How does a binder take hold of a surface that is covered in carboxylates? Aspartate and glutamate side chains are comfortable in water, and burying one has a price. At this site they lie among hydrophobic side chains, across helices and short strands. Our target is a HicB-like antitoxin domain-containing protein from Negativicutes, and our binder is a nanobody. All the structures and binding effects are computed rather than measured, so they may be mistaken.

Here is the target: MSKYAFPAIFRWDEEEQVYDVTFPDIENCFTAGENQPEALENAADALALILCDMEDEHAVIPLPAPLDTLSAGEKGFVSLVAADTDAYREIIERENNPIKYARKQAGLNIKMLAELLGAPYRTVQEWNAGRRLPPPWVQRLIVEKIEANA

And here is the starting nanobody: EVQLVESGGGLVQPGGSLRLSCAASGRTDSIKAMAWYRQAPGKGRELVAGIVYRGRTIYADSVKGRFTISRDNAKNTLYLQMNSLRPEDTAVYYCAATQNYLGRDGHRYPNAFDYWGQGTLVTVSS

The two are predicted to dock like this:
Amino acid sequence: MSKYAFPAIFRWDEEEQVYDVTFPDIENCFTAGENQPEALENAADALALILCDMEDEHAVIPLPAPLDTLSAGEKGFVSLVAADTDAYREIIERENNPIKYARKQAGLNIKMLAELLGAPYRTVQEWNAGRRLPPPWVQRLIVEKIEANA
Amino acid sequence: EVQLVESGGGLVQPGGSLRLSCAASGRTDSIKAMAWYRQAPGKGRELVAGIVYRGRTIYADSVKGRFTISRDNAKNTLYLQMNSLRPEDTAVYYCAATQNYLGRDGHRYPNAFDYWGQGTLVTVSS
């Protein structure tokens, strides 16, 4: 299962002027946001991240509590937060190593990518492993080259 | 329980360099993110740099290209190499850590961090 929904409690923190976000059913999942849209977006991101780790460790994922049993205080609110762990893994993979992600989407192995770029095999191997990555602007150019060849 | 101890602050001239260290002890295997924050007189705490989800590094725009964050997992020590220092970098620098999963942007919020060091003063002046 890759799709989940959990209730989250959004409490207004007067001192920090943000919403604090917690999940009653999921320990060690916390975030914040300056306003409701940001807090909801950050909540979904944090939830997807911990659920990915729980799936990887084969941990028991709890059942969500009923939304109507929760309270967030005077200026807060309670909302369901959705997460899709398959979609999140794709987002993180793309963010962490755009070259590797683009290579895989284009169906290229490391040797084929090295030939396409005219780059040494070991250099591309290092990039694929997330090591010695070029600056972000060079990575974008490499990704554009890969995508143009697909 | 996690304890954080900073060191390496001091007085330096503009254009100089300093290396801050933050030694972590206790339940360090449960840490999900670490960061450096700073607080200048009369200002709130602001993020300087962090090591977050899966070792991804992040930097405030004001320090990109000048500061480098790193972590030595064997020593449980977080570092901040500060080069090309400017007077506006003058602040108390704090090491912070959390056991919480924060997502991509949660590190921007100091209240997301469970553990803080005592702070180390960096003064950049002629």

Numbering is sequential along each chain, without an antibody scheme. At the outset, the binder's CDR3 sets Tyr101 against target Leu49 and Ile50, with backbone hydrogen bonds to target Asn28 and Phe30. From CDR2, Arg54 pairs with target Asp56. Every swap is in the binder, and each trial is compared with the parent sequence, meaning the best design so far.

We begin in CDR3 with Ala112Ser, and the predicted outcome for engagement of the target is an improvement. Serine rests on target Phe30, just as alanine does. The difference is next door, where binder Asn111 gains a hydrogen bond to target Asp13 and contact with Asp20 and Phe30, so the benefit may be indirect. Ser112 joins the parent sequence.

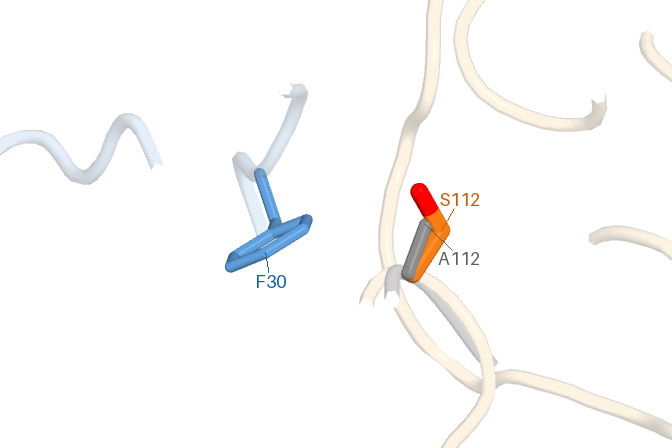
Ala112Ser beside target Phe30, with the old side chain gray, the new one orange and target residues blue. Only one of the repeated predictions is pictured each time, with dashes for its possible hydrogen bonds; only those that persist from model to model count as bonds in the text.

What Arg104Ser produces is weaker predicted binding. This CDR3 arginine forms salt bridges with target Asp45 and Glu95. Serine hydrogen-bonds to Asp45 but cannot balance its charge, which probably explains the loss, even though binder Arg56 picks up Glu95. We keep arginine.

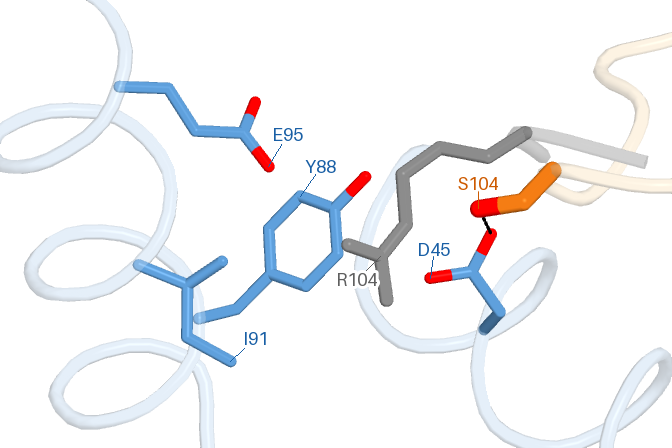
Arg104Ser with target Asp45, Tyr88, Ile91 and Glu95.

If we make Gly103Ile, the nanobody is expected to bind far worse. Glycine just grazes Asp45, Ala46 and Leu49 on a target helix, and with isoleucine the binder cannot be placed reliably. There may be no room here for a branched side chain.

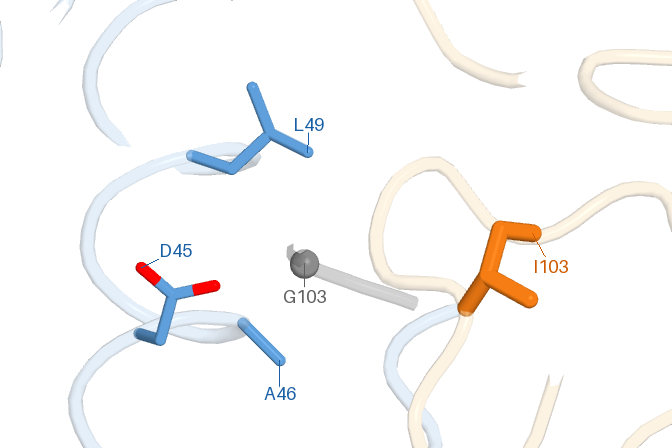
Gly103Ile laid onto the parent's pose, near target Asp45, Ala46 and Leu49.

The modelled outcome of Arg104Ile + Tyr109Ser is a large loss. Isoleucine stays against target Asp45 but forfeits the salt bridges. Further along CDR3, tyrosine covers target Val18, Ala32 and Gly33 and hydrogen-bonds to Glu38, whereas serine offers only a hydrogen bond to target Asp20. The binder shifts, and we cannot divide the blame between the swaps.

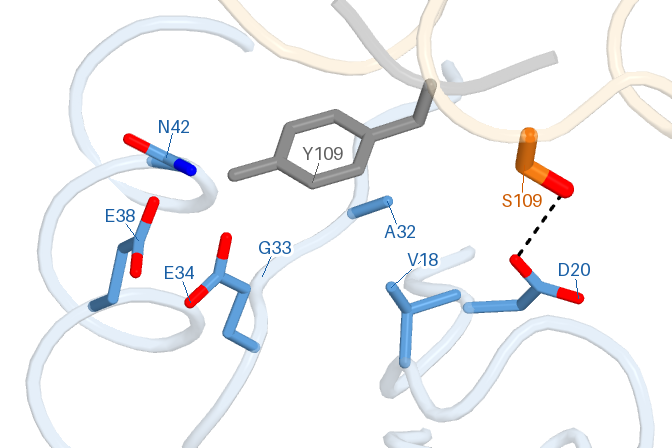
Tyr109Ser with target residues including Val18, Asp20, Ala32 and Glu38.

What Asn100Asp produces is much weaker computed binding. Both side chains lie against target Asn28 and Phe30, although binder Arg54 loses a salt bridge to target Asp53. Another negative charge may be unwelcome on this acidic surface, but the local contacts do not settle it.

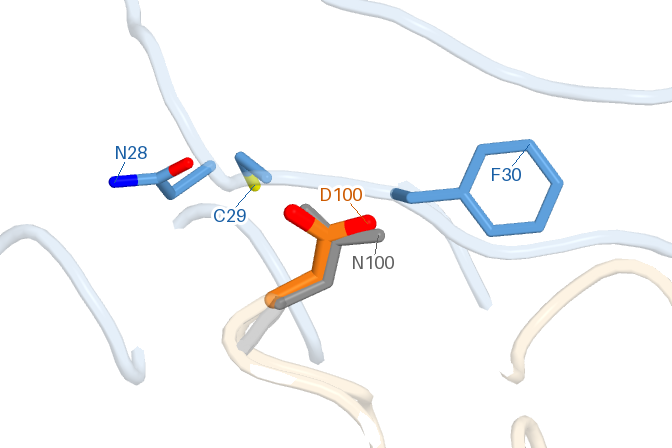
Asn100Asp beside target Asn28, Cys29 and Phe30.

With Arg108Tyr, the nanobody is predicted to bind far worse. In the parent sequence, this CDR3 arginine only brushes target Glu34 and Glu38, and tyrosine finds no lasting partner. Charges attract at a distance, so arginine may contribute more than its light contact suggests.

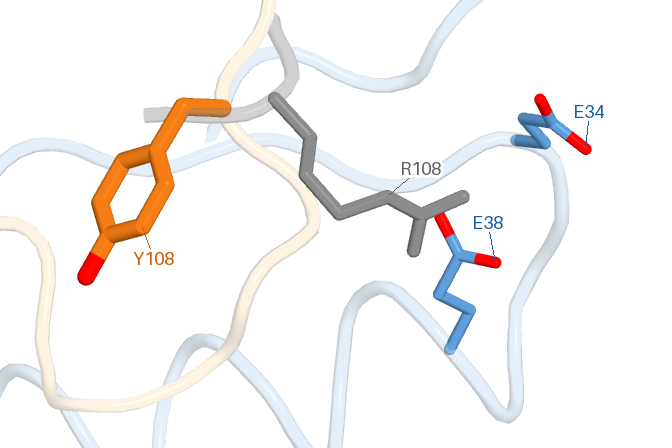
Arg108Tyr with target Glu34 and Glu38.

For Gly106Asn, the computed outcome is a large loss. Glycine makes glancing contact with target Thr31, and the variant has no dependable bound arrangement. Perhaps CDR3 needs a backbone turn here that glycine adopts most easily.

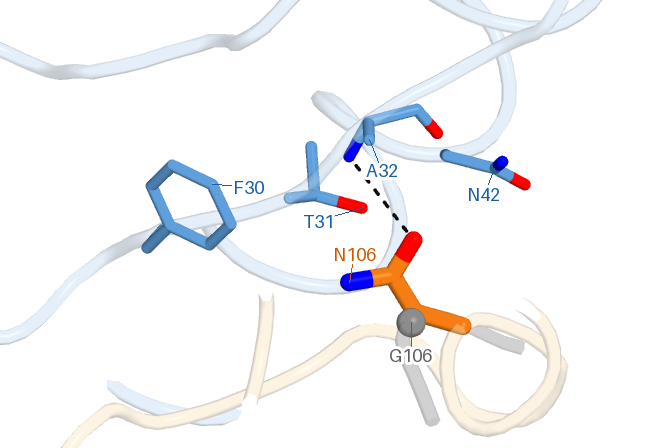
Gly106Asn near target Phe30, Thr31, Ala32 and Asn42.

What Asn100Pro + Arg104Gly gives us is much weaker predicted binding. The original residues touch target Asn28 and Phe30 at one end and Asp45 and Glu95 at the other, but the new complex is too uncertain for us to read its contacts. Proline restricts a backbone and glycine loosens it, so either could disturb the loop.

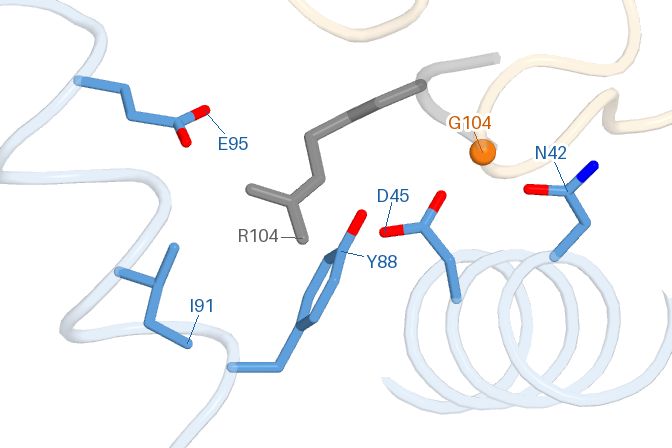
Arg104Gly, one swap of this pair, with target Asn42, Asp45 and Glu95.

If we make Tyr109Leu, the nanobody is expected to bind worse. Leucine touches target Asp20 and Ala32 but gives up Val18, Gly33 and the hydrogen bond to Glu38. The binder moves, and its Arg104 loses a backbone hydrogen bond to target Asp45. Hydrophobicity alone seems an incomplete substitute for a broad ring with a hydroxyl.

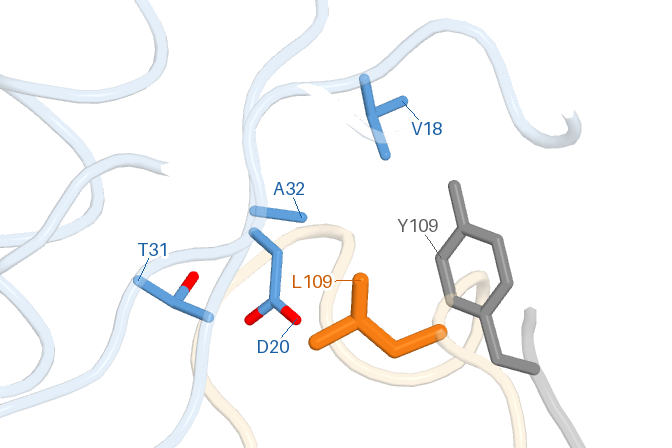
Tyr109Leu, with the old binder laid onto the new pose, near target Val18, Asp20, Thr31 and Ala32.

The predicted outcome of Arg104Gly alone is a loss. The backbone hydrogen bond to target Asp45 survives while the salt bridges disappear, as with serine, again pointing to charge. The loss is milder than with Asn100Pro alongside, which suggests that proline adds harm of its own.

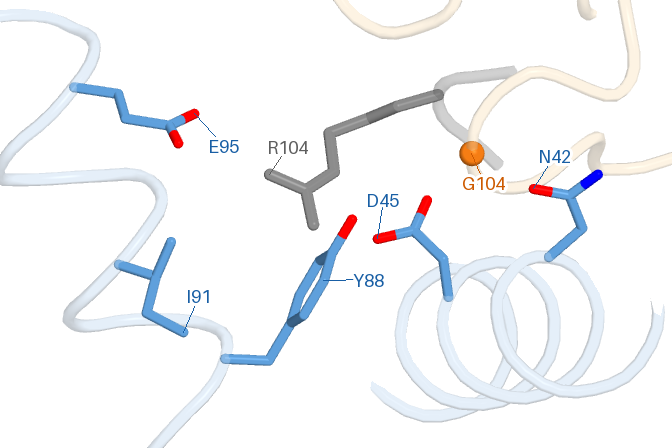
Arg104Gly with target Asn42, Asp45, Tyr88, Ile91 and Glu95.

What Arg108Ser + Ser112Asn produces is far weaker modelled binding. Ser108 has no stable contact in place of arginine's approach to target Glu34 and Glu38, and Asn112 scarcely reaches target Phe30. Binder Asn111 also lets go of target Asp20. This fits a role for positive charge at 108, though either swap could be responsible.

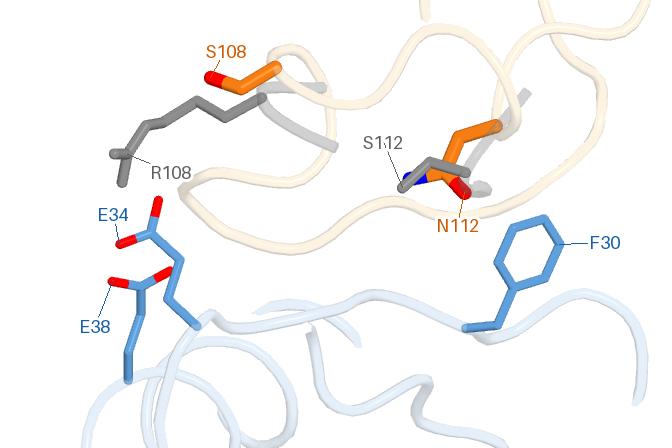
Arg108Ser + Ser112Asn with target Phe30, Glu34 and Glu38.

With Asn100Phe, the nanobody is computed to bind far worse. Phenylalanine meets the same target residues, Asn28 and Phe30, so the contacts offer no explanation. Since a neutral replacement suffers as aspartate does, asparagine's particular size and polarity may be what matters. The parent sequence still carries only Ala112Ser.

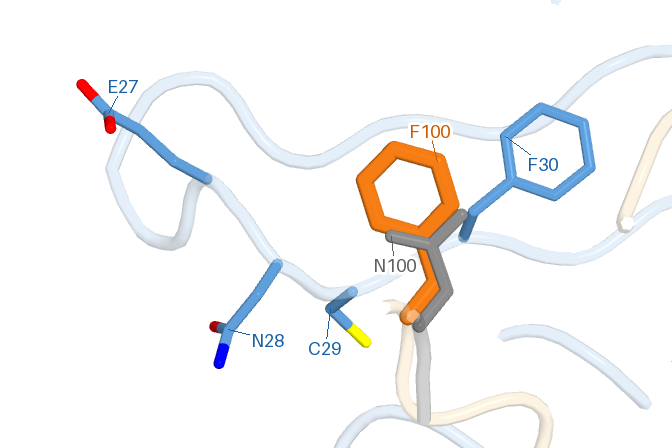
Asn100Phe beside target Glu27, Asn28, Cys29 and Phe30.

The predicted outcome of Leu102Val + Ser112Leu is an improvement. Both CDR3 positions trade target Phe30 for Thr31, Val102 through a backbone hydrogen bond and Leu112 through packing. Binder Arg56 takes over from Arg104 in the salt bridge to target Asp45 and hydrogen-bonds to target Tyr88, while binder Arg54 gains a backbone hydrogen bond to target Asn96. Closer engagement of CDR2 may explain the gain, but neither swap can claim it alone. Both enter the parent sequence.

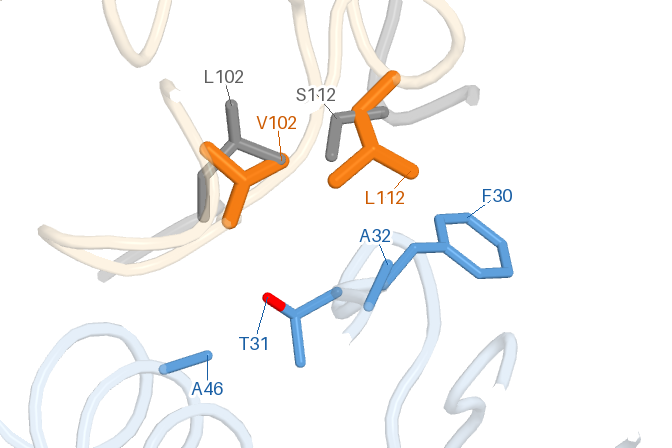
Leu102Val + Ser112Leu with target Phe30, Thr31, Ala32 and Ala46.

What Gly103Leu produces is much weaker predicted binding. Where glycine skims target Asp45, Ala46 and Leu49, leucine leaves us without a credible placement. Two differently branched side chains behave alike, so bulk or the loss of glycine's flexibility is the likely trouble. Glycine stays.

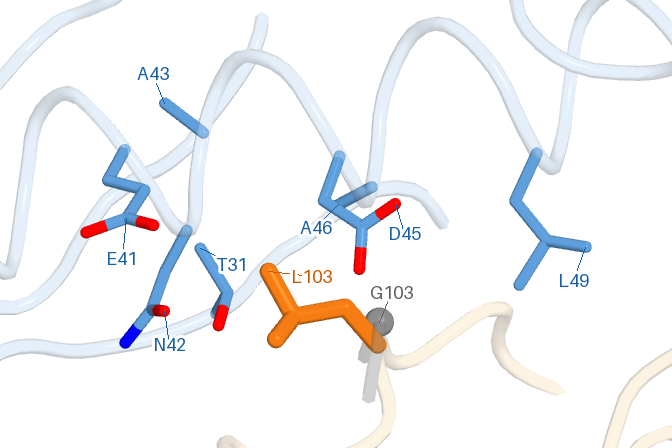
Gly103Leu near target residues including Asn42, Asp45, Ala46 and Leu49.

If we make Val52Ala + Tyr53Asn in CDR2, the nanobody is expected to bind better. Valine has no regular contact, while alanine lightly touches target Leu49. Tyrosine lies against target Leu49, Cys52, Asp53 and Ile92 and hydrogen-bonds to Asp53 and Asp56, whereas asparagine keeps only the bond to Asp53. Binder Arg104 also loses its salt bridge to target Glu95. These losses do not explain a gain, although smaller side chains might let the neighbouring arginines settle more comfortably. We keep both swaps.

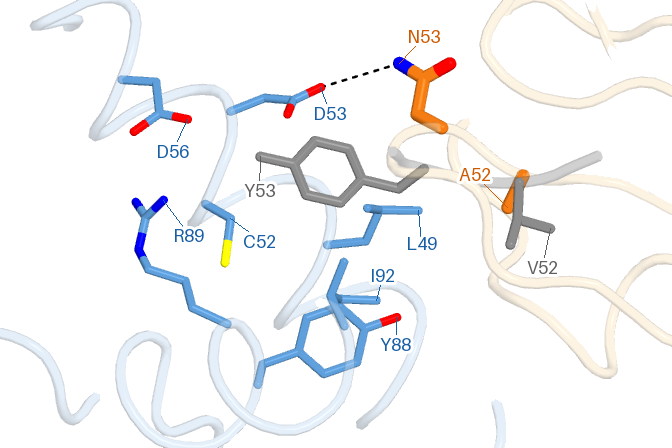
Val52Ala + Tyr53Asn with target residues including Leu49, Cys52, Asp53, Asp56 and Ile92.

The best design overall therefore carries Val52Ala + Tyr53Asn + Leu102Val + Ala112Leu relative to the start. It ranks far above the starting nanobody, and its interface is predicted with confidence.

Here is its sequence: EVQLVESGGGLVQPGGSLRLSCAASGRTDSIKAMAWYRQAPGKGRELVAGIANRGRTIYADSVKGRFTISRDNAKNTLYLQMNSLRPEDTAVYYCAATQNYVGRDGHRYPNLFDYWGQGTLVTVSS

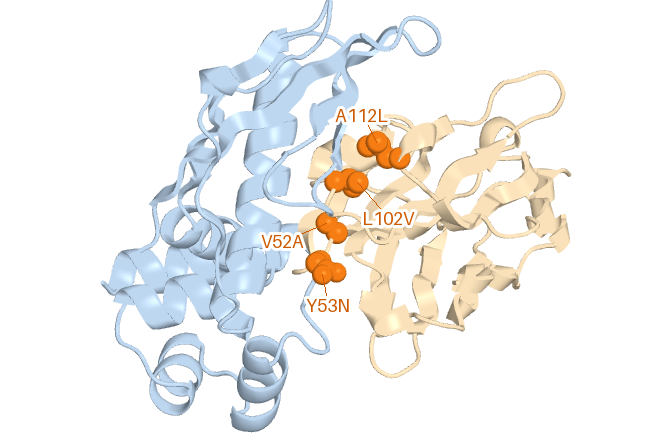
The whole final complex, with the target pale blue, the binder pale orange and side chains that differ from the start as orange spheres.

So what does this target want? The predictions favor positive charge facing its acidic helices: binder Arg54 pairs with target Asp53 and Asp56, and binder Arg56 with target Asp45 and Glu95. In CDR3, Tyr101, which is never varied, joins the target backbone at Asn28 and Phe30, while position 109 does best with tyrosine over target Val18, Ala32 and Gly33. Elsewhere in the binder, they favor asparagine at 100, glycine at 103 and 106, and arginine at 104 and 108, although neither arginine forms a salt bridge in the final model. Ala52 with Asn53, and Val102 with Leu112, are supported as pairs. The things to avoid, by these predictions, are adding side chains at those glycines, removing the positive charges of CDR3, shrinking Tyr109, and putting an acid or a bulky ring at 100.